Editing a minibinder against a flavodoxin domain

The target is a flavodoxin domain-containing protein from Nisaea, and the sequence shown may be just one domain of it. The site takes in a glycine-containing loop near the N-terminus, the helix that follows it, and neighboring surface with several acidic side chains.

Target sequence: MTVKILVATQGGTADLCAQEMVDVLEERGFEAEAMLMGDFGPEVFDEGGQFIICTATYGYGEIPDNGTEFYEALVSDKPDLSRVSFAVFGLGDTTYEDTFNFAGQKFDAILSECGAERMVERHIHDANSGALAEDEAIEWIGGWIAATESRAAA

The binder has 63 residues and meets the site with two helices and a C-terminal loop.

Starting binder: SRARRLLISPYYQLEAKTYKTYKAMMAEASKKLKARLKKKYETMVGILKKIKEALDNNTPFHF

Predicted complex (target, then binder):
Amino acid sequence: MTVKILVATQGGTADLCAQEMVDVLEERGFEAEAMLMGDFGPEVFDEGGQFIICTATYGYGEIPDNGTEFYEALVSDKPDLSRVSFAVFGLGDTTYEDTFNFAGQKFDAILSECGAERMVERHIHDANSGALAEDEAIEWIGGWIAATESRAAA
Amino acid sequence: SRARRLLISPYYQLEAKTYKTYKAMMAEASKKLKARLKKKYETMVGILKKIKEALDNNTPFHF
Repeated sequence: MTVKILVATQGGTADLCAQEMVDVLEERGFEAEAMLMGDFGPEVFDEGGQFIICTATYGYGEIPDNGTEFYEALVSDKPDLSRVSFAVFGLGDTTYEDTFNFAGQKFDAILSECGAERMVERHIHDANSGALAEDEAIEWIGGWIAATESRAAA
Repeated sequence: SRARRLLISPYYQLEAKTYKTYKAMMAEASKKLKARLKKKYETMVGILKKIKEALDNNTPFHF
């Protein structure tokens, strides 16, 4: 089953992070693809499976434009996601302290509220850290793989 | 500004990675893998252009 990385981005950095995660996943024997949130609705979850949300935070805690409609449909429809697993990779900037990483937090909350299983804790990239977000994504997806493999062995 | 200082080091780091990705793409024999490197390269080029625009126009960069 293909791991689907759902991407919301203004500047492209979250997309780059997703592409790096696809490379690591495929190297480790998973099938994976990155998908832009503007291209689909909540029906993407209908068959269940494994998902990664990779999202920037825009402005004062907003979801990037290409992810807004997708998020709002989740809030409105409240689909039953009990067959879905997820993890969130979020990008933010502590300059916006009150709304830091709010887009990632919003997706994390709504997916859990709909019954999806969180595989690992949400990652939060801080633009102030000096690290490249895509390097953090490469490291973080390794933890997701380990968690997934550990559960399969149990 | 603080935002501008935060962009300078990531810009040069990404520029170096972009060049390495270009070289990897050009050397790649697998048509499938070459296409994926091309997409990654184009994404990186797009990010670099947007960072440069933010720096040139003194405007925020968005991820």

All structures and binding outcomes here are computed predictions, not measurements. Each trial edits the binder, starting from the best design so far, and is compared with that design.

1. Binder Met44, in helix 2, rests on target Leu16. The terminal Phe63 makes backbone hydrogen bonds to target Thr9, Gly11, Gly12 and Thr13, and lies against Thr13, Leu91 and Ala127. If only predicted improvements are worth making, does M44V with F63D qualify? It doesn't; predicted binding falls sharply, and the starting design stays. The binder can no longer be placed with confidence, so no contacts explain the loss, and this trial cannot separate the two edits.

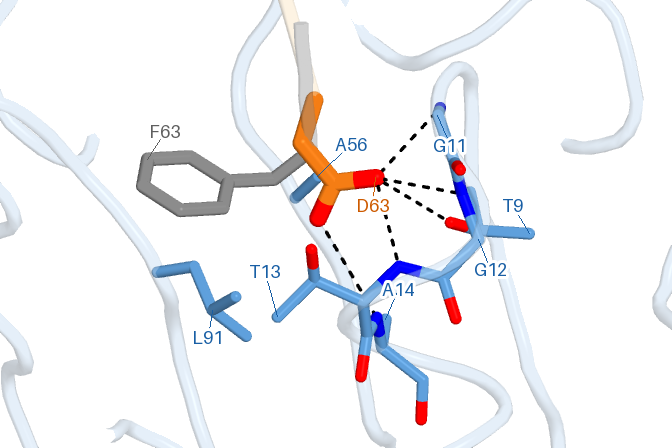
F63D is shown with the old side chain in gray, the new one in orange, and target residues, including Thr9, Gly11, Thr13 and Leu91, in blue. Throughout, dashed lines are the polar contacts of just the one model drawn; the text goes by what most predictions agree on, which may be fewer bonds.

2. Binder Ala3, in helix 1, has no steady partner, while His62, in the terminal loop, touches target Gln10 and Tyr58 and shares a backbone hydrogen bond with Gly11. Does A3K with H62Y improve or worsen predicted binding? It improves it, and both edits are carried forward. Tyr62 keeps the old contacts and adds target Gly59, while Lys3 only grazes target Tyr96. The larger ring may cover its patch better, but neither edit is tested alone.

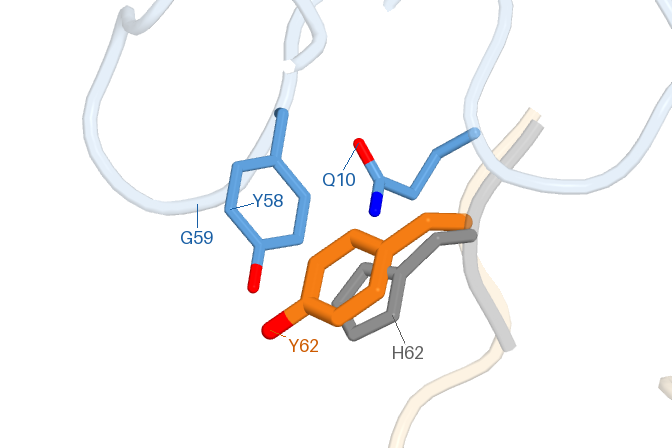
H62Y is shown beside target Gln10, Tyr58 and Gly59.

3. Binder Pro10, in helix 1, just brushes target Leu132. Is the P10R variant predicted to bind more strongly? Yes, it appears to, and the edit is kept. Arg10 forms a hydrogen bond with target Thr13. The gain may come from that longer reach, from removing a proline that suits a helix poorly, or from both.

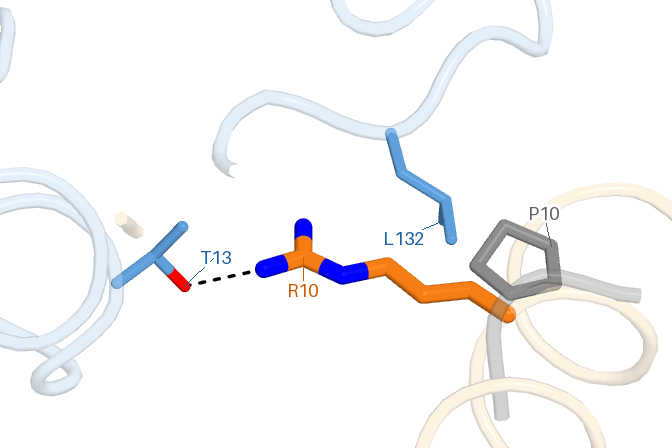
P10R is shown with target Thr13 and Leu132.

4. Binder Arg2, early in helix 1, hydrogen-bonds to the backbone of target Asn128. What effect does R2G have on computed affinity? It has no discernible effect, so Arg2 stays. Gly2 makes no lasting contact, which suggests that this bond near the chain's end contributes little.

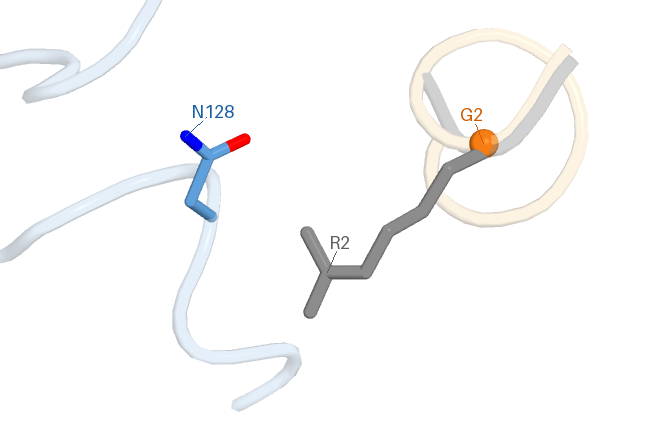
R2G is shown near target Asn128.

5. Binder Lys40, in helix 2, forms salt bridges with target Glu20 and Asp23, lies against Leu16 and Glu20, and bonds through its backbone to Gln19. Does K40N qualify as a predicted improvement? It doesn't; modelled binding drops steeply, and Lys40 stays. Asn40 retains only the backbone bond. A short, neutral amide probably cannot replace either lysine's charge or the hydrocarbon stretch that lies along the target helix.

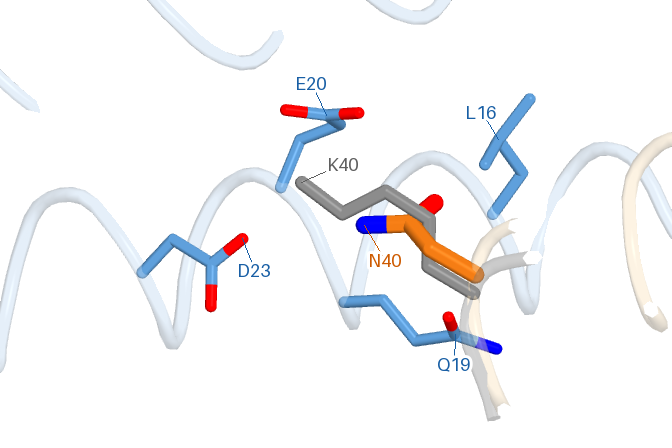
K40N is shown with target Leu16, Gln19, Glu20 and Asp23.

6. Binder Phe63 holds the target loop through its backbone and now touches target Thr13, Leu91, Gly92, His125 and Ala127. Does F63D alone improve or worsen predicted binding? It improves it, and the edit is carried forward. Asp63 gives up target Gly92, His125 and Ala127, but keeps the backbone bonds and adds a hydrogen bond to Thr13. Elsewhere, binder Lys32 and Arg36 gain contacts with target Glu26. In flavodoxins this loop typically cradles the flavin cofactor's phosphate, so a carboxylate plausibly suits it. The result points to M44V as the trouble in trial 1, perhaps because valine is short and favors helices less, although other positions have changed since then.

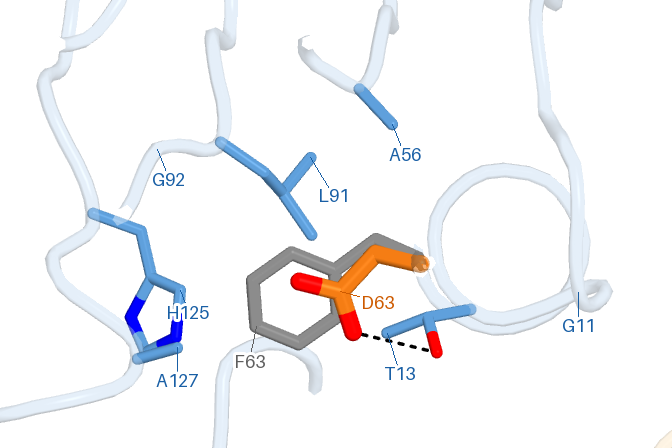
F63D is shown among target Gly11, Thr13, Leu91, Gly92, His125 and Ala127.

7. Binder Lys32, in helix 2, forms a salt bridge with target Glu26. Is the K32R variant predicted to bind more strongly? No, it appears comparable, and Lys32 stays. Arg32 makes the same bridge, so either positive side chain seems to serve.

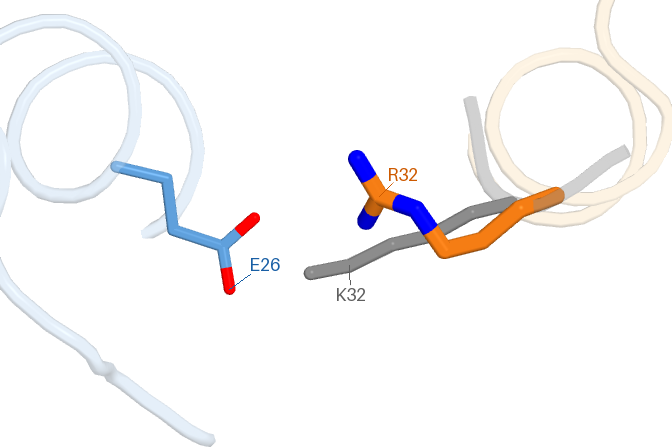
K32R is shown beside target Glu26.

8. Binder Lys17, in helix 1, pairs with the charges of target Glu134 and Asp135. How does K17R affect modelled affinity? There is no clear change, and the edit is set aside. Arg17 bridges only to target Asp135, which suggests that engaging both acids is unnecessary.

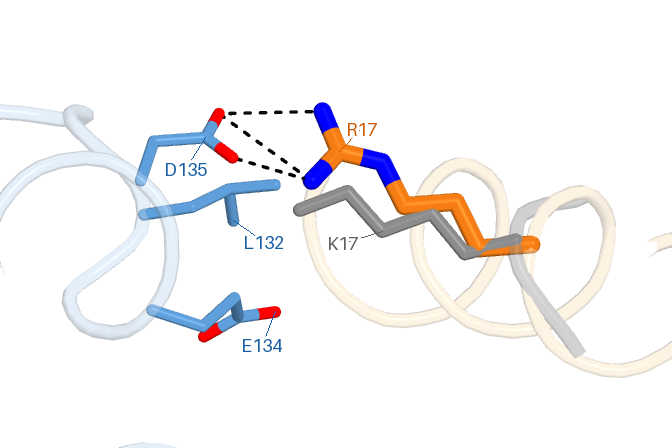
K17R is shown with target Leu132, Glu134 and Asp135.

9. Binder Arg2 hydrogen-bonds to the backbone and side chain of target Asn128, and binder Lys39, in helix 2, leans on target Gln19. On a budget reserved for predicted gains, does R2S with K39Q earn a place? It doesn't; computed binding is flat, and neither edit is kept. Ser2 has no steady contact, while Gln39 still meets target Gln19, apparently without needing a charge. Elsewhere, contacts form with target Leu132 and Gly59, and some with Glu26 are lost.

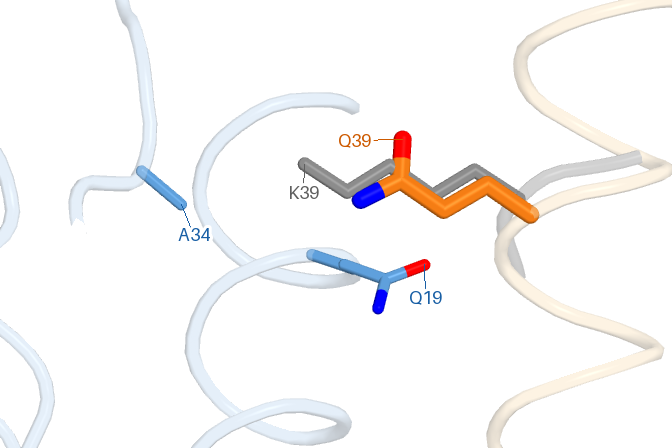
K39Q is shown with target Gln19 and Ala34.

10. In the best design so far, binder Lys3 forms a salt bridge with target Asp93. Does K3T improve or worsen predicted binding? Neither; it looks neutral, and Lys3 stays. Thr3 only skims target Thr95, so the bridge seems dispensable. This hints that H62Y mattered more in trial 2, without establishing it.

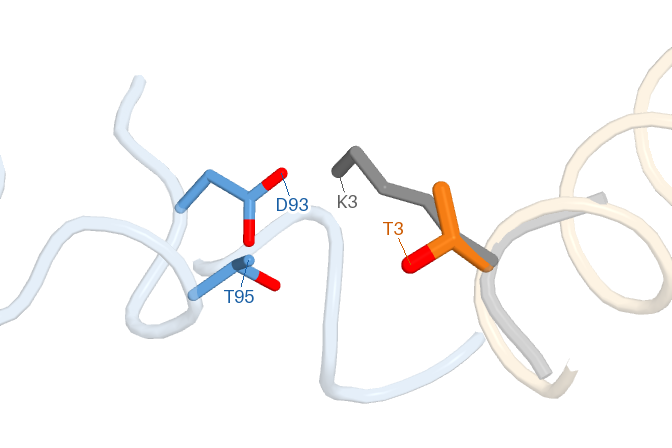
K3T is shown near target Asp93 and Thr95.

11. Binder Met44 sits against target Leu16, and binder Asp63 bonds to the target loop, with its side chain reaching Thr13. Is the variant with M44L and D63F predicted to bind more strongly? No, it appears to bind more weakly, and both edits are dropped. Leu44 still touches target Leu16, while Phe63 regains its wider packing but loses the side-chain bond to target Thr13. Undoing trial 6 could account for the decline, so leucine's own effect remains unknown.

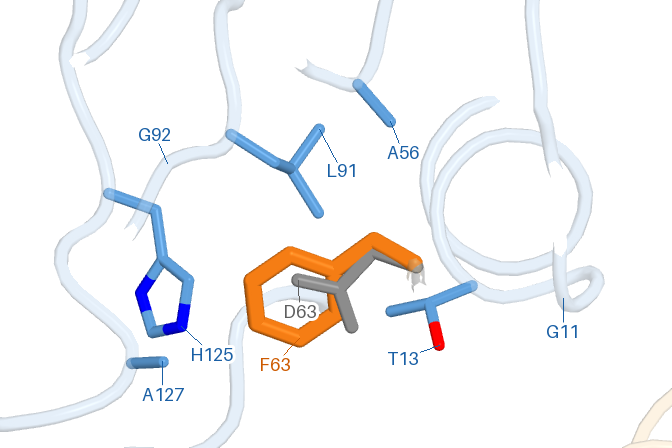
D63F is shown among target Gly11, Thr13, Leu91, Gly92, His125 and Ala127.

12. Binder Thr43, in helix 2, nestles against target Asp15 and Leu16 and hydrogen-bonds to Gln19. What does T43R do to predicted affinity? It decreases greatly, so Thr43 stays. Arg43 gains a salt bridge with target Asp15 and still touches Gln19, but loses the hydrogen bond and the Leu16 contact. Binder Lys32, Arg36 and Lys39 also lose contacts. Arginine is probably too bulky here and shifts the helix, at a cost the new bridge cannot repay.

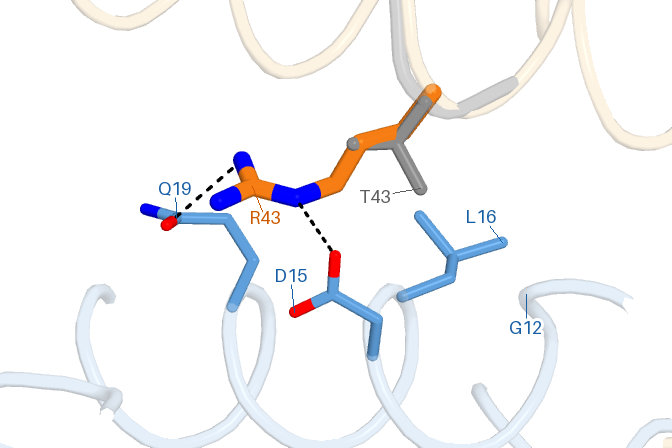
T43R is shown with target Gly12, Asp15, Leu16 and Gln19.

13. Binder Tyr62 lies against target Gln10 and Tyr58 and shares a backbone bond with Gly11. Does Y62F count as a predicted gain? It doesn't; modelled binding is level, and Tyr62 stays. Phe62 keeps those contacts and also meets target Gly59, suggesting that the hydroxyl adds little to what the ring provides.

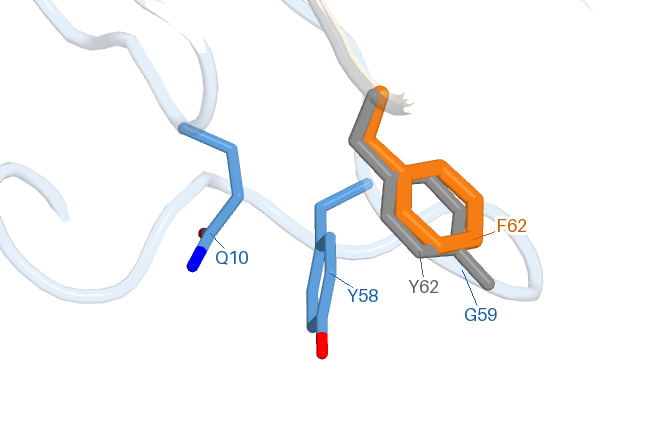
Y62F is shown beside target Gln10, Tyr58 and Gly59.

14. Binder Lys17 bridges to target Glu134 and Asp135, and binder Lys39 touches target Gln19. Does K17N with K39Y strengthen or weaken computed binding? Neither; the pair looks neutral and is not kept. Asn17 loses the bridges and only brushes target Leu132, while Tyr39 rests on target Asp15 and Gln19 and hydrogen-bonds to Asp15. Both changes may be minor, or a gain may offset a loss.

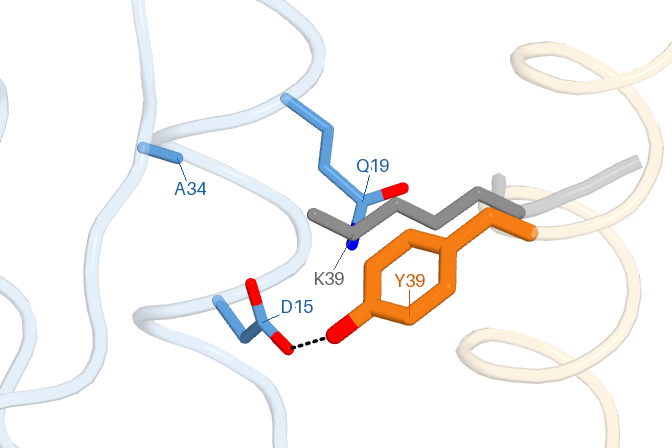
K39Y is shown with target Asp15, Gln19 and Ala34.

15. Binder Lys31 sits in helix 2 without a steady target contact. Is the K31P variant expected to bind more strongly? No, it appears comparable, and Lys31 stays. Pro31 makes no steady contact either, and binder Lys32 and Arg36 lose a salt bridge and a packing contact, respectively, with target Glu26. Proline may disturb the helix locally, in a stretch that seems to matter little.

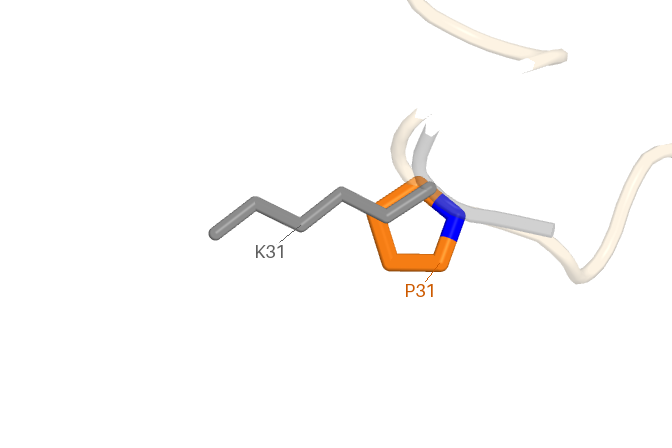
K31P is shown with no target residue close enough to be drawn.

16. Binder Ile47, in helix 2, fits against target Gly12 and Leu16. What is the effect of I47H on modelled affinity? It decreases sharply, so Ile47 stays. His47 hydrogen-bonds to target Thr13 and the backbone of Gly11 but leaves Gly12 and Leu16. Binder Lys32, Lys39 and Lys40 lose contacts too. The new polar bonds probably cannot make up for the lost nonpolar fit.

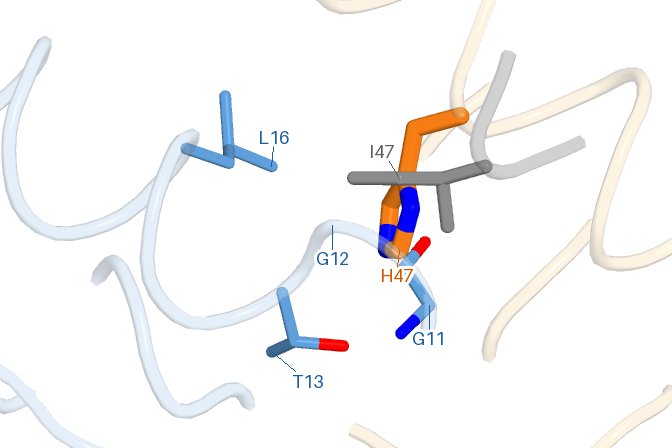
I47H is shown with target Gly11, Gly12, Thr13 and Leu16.

The best design overall comes from trial 6 and carries A3K, P10R, H62Y and F63D. It is predicted to bind far better than the starting design, and its interface is modelled with confidence.

Final binder: SRKRRLLISRYYQLEAKTYKTYKAMMAEASKKLKARLKKKYETMVGILKKIKEALDNNTPFYD

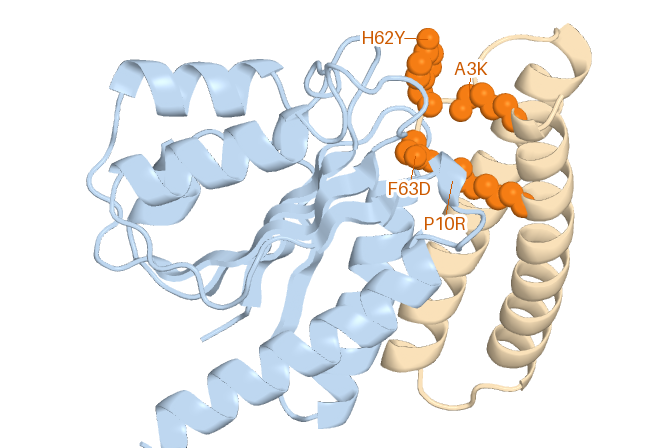
The whole final complex is shown with the target in pale blue, the binder in pale orange, and the side chains that differ from the start as orange spheres.

The predictions favor a binder that holds both the target's glycine-containing loop and the helix after it. At the loop, they favor backbone hydrogen bonds from the binder's tail, with aspartate at position 63 bonding to target Thr13 and an aromatic ring, tyrosine or phenylalanine, at 62 against target Gln10 and Tyr58. Arginine at binder position 10 also reaches target Thr13 and is preferred to proline.

Along binder helix 2, they favor side chains that gather around target Leu16: a long, positive lysine at 40 that also pairs with target Glu20 and Asp23, a small threonine at 43 that bonds to target Gln19, a nonpolar isoleucine at 47 and, less certainly, methionine at 44. Binder positions 2, 3, 17, 31, 32 and 39 tolerate the edits tried on the way without a clear gain of their own. The predictions argue against a short, neutral residue at 40, a bulky, charged one at 43, a polar ring at 47 and probably valine at 44. On this helix, a new salt bridge or hydrogen bond appears to be a poor trade for close packing on target Leu16.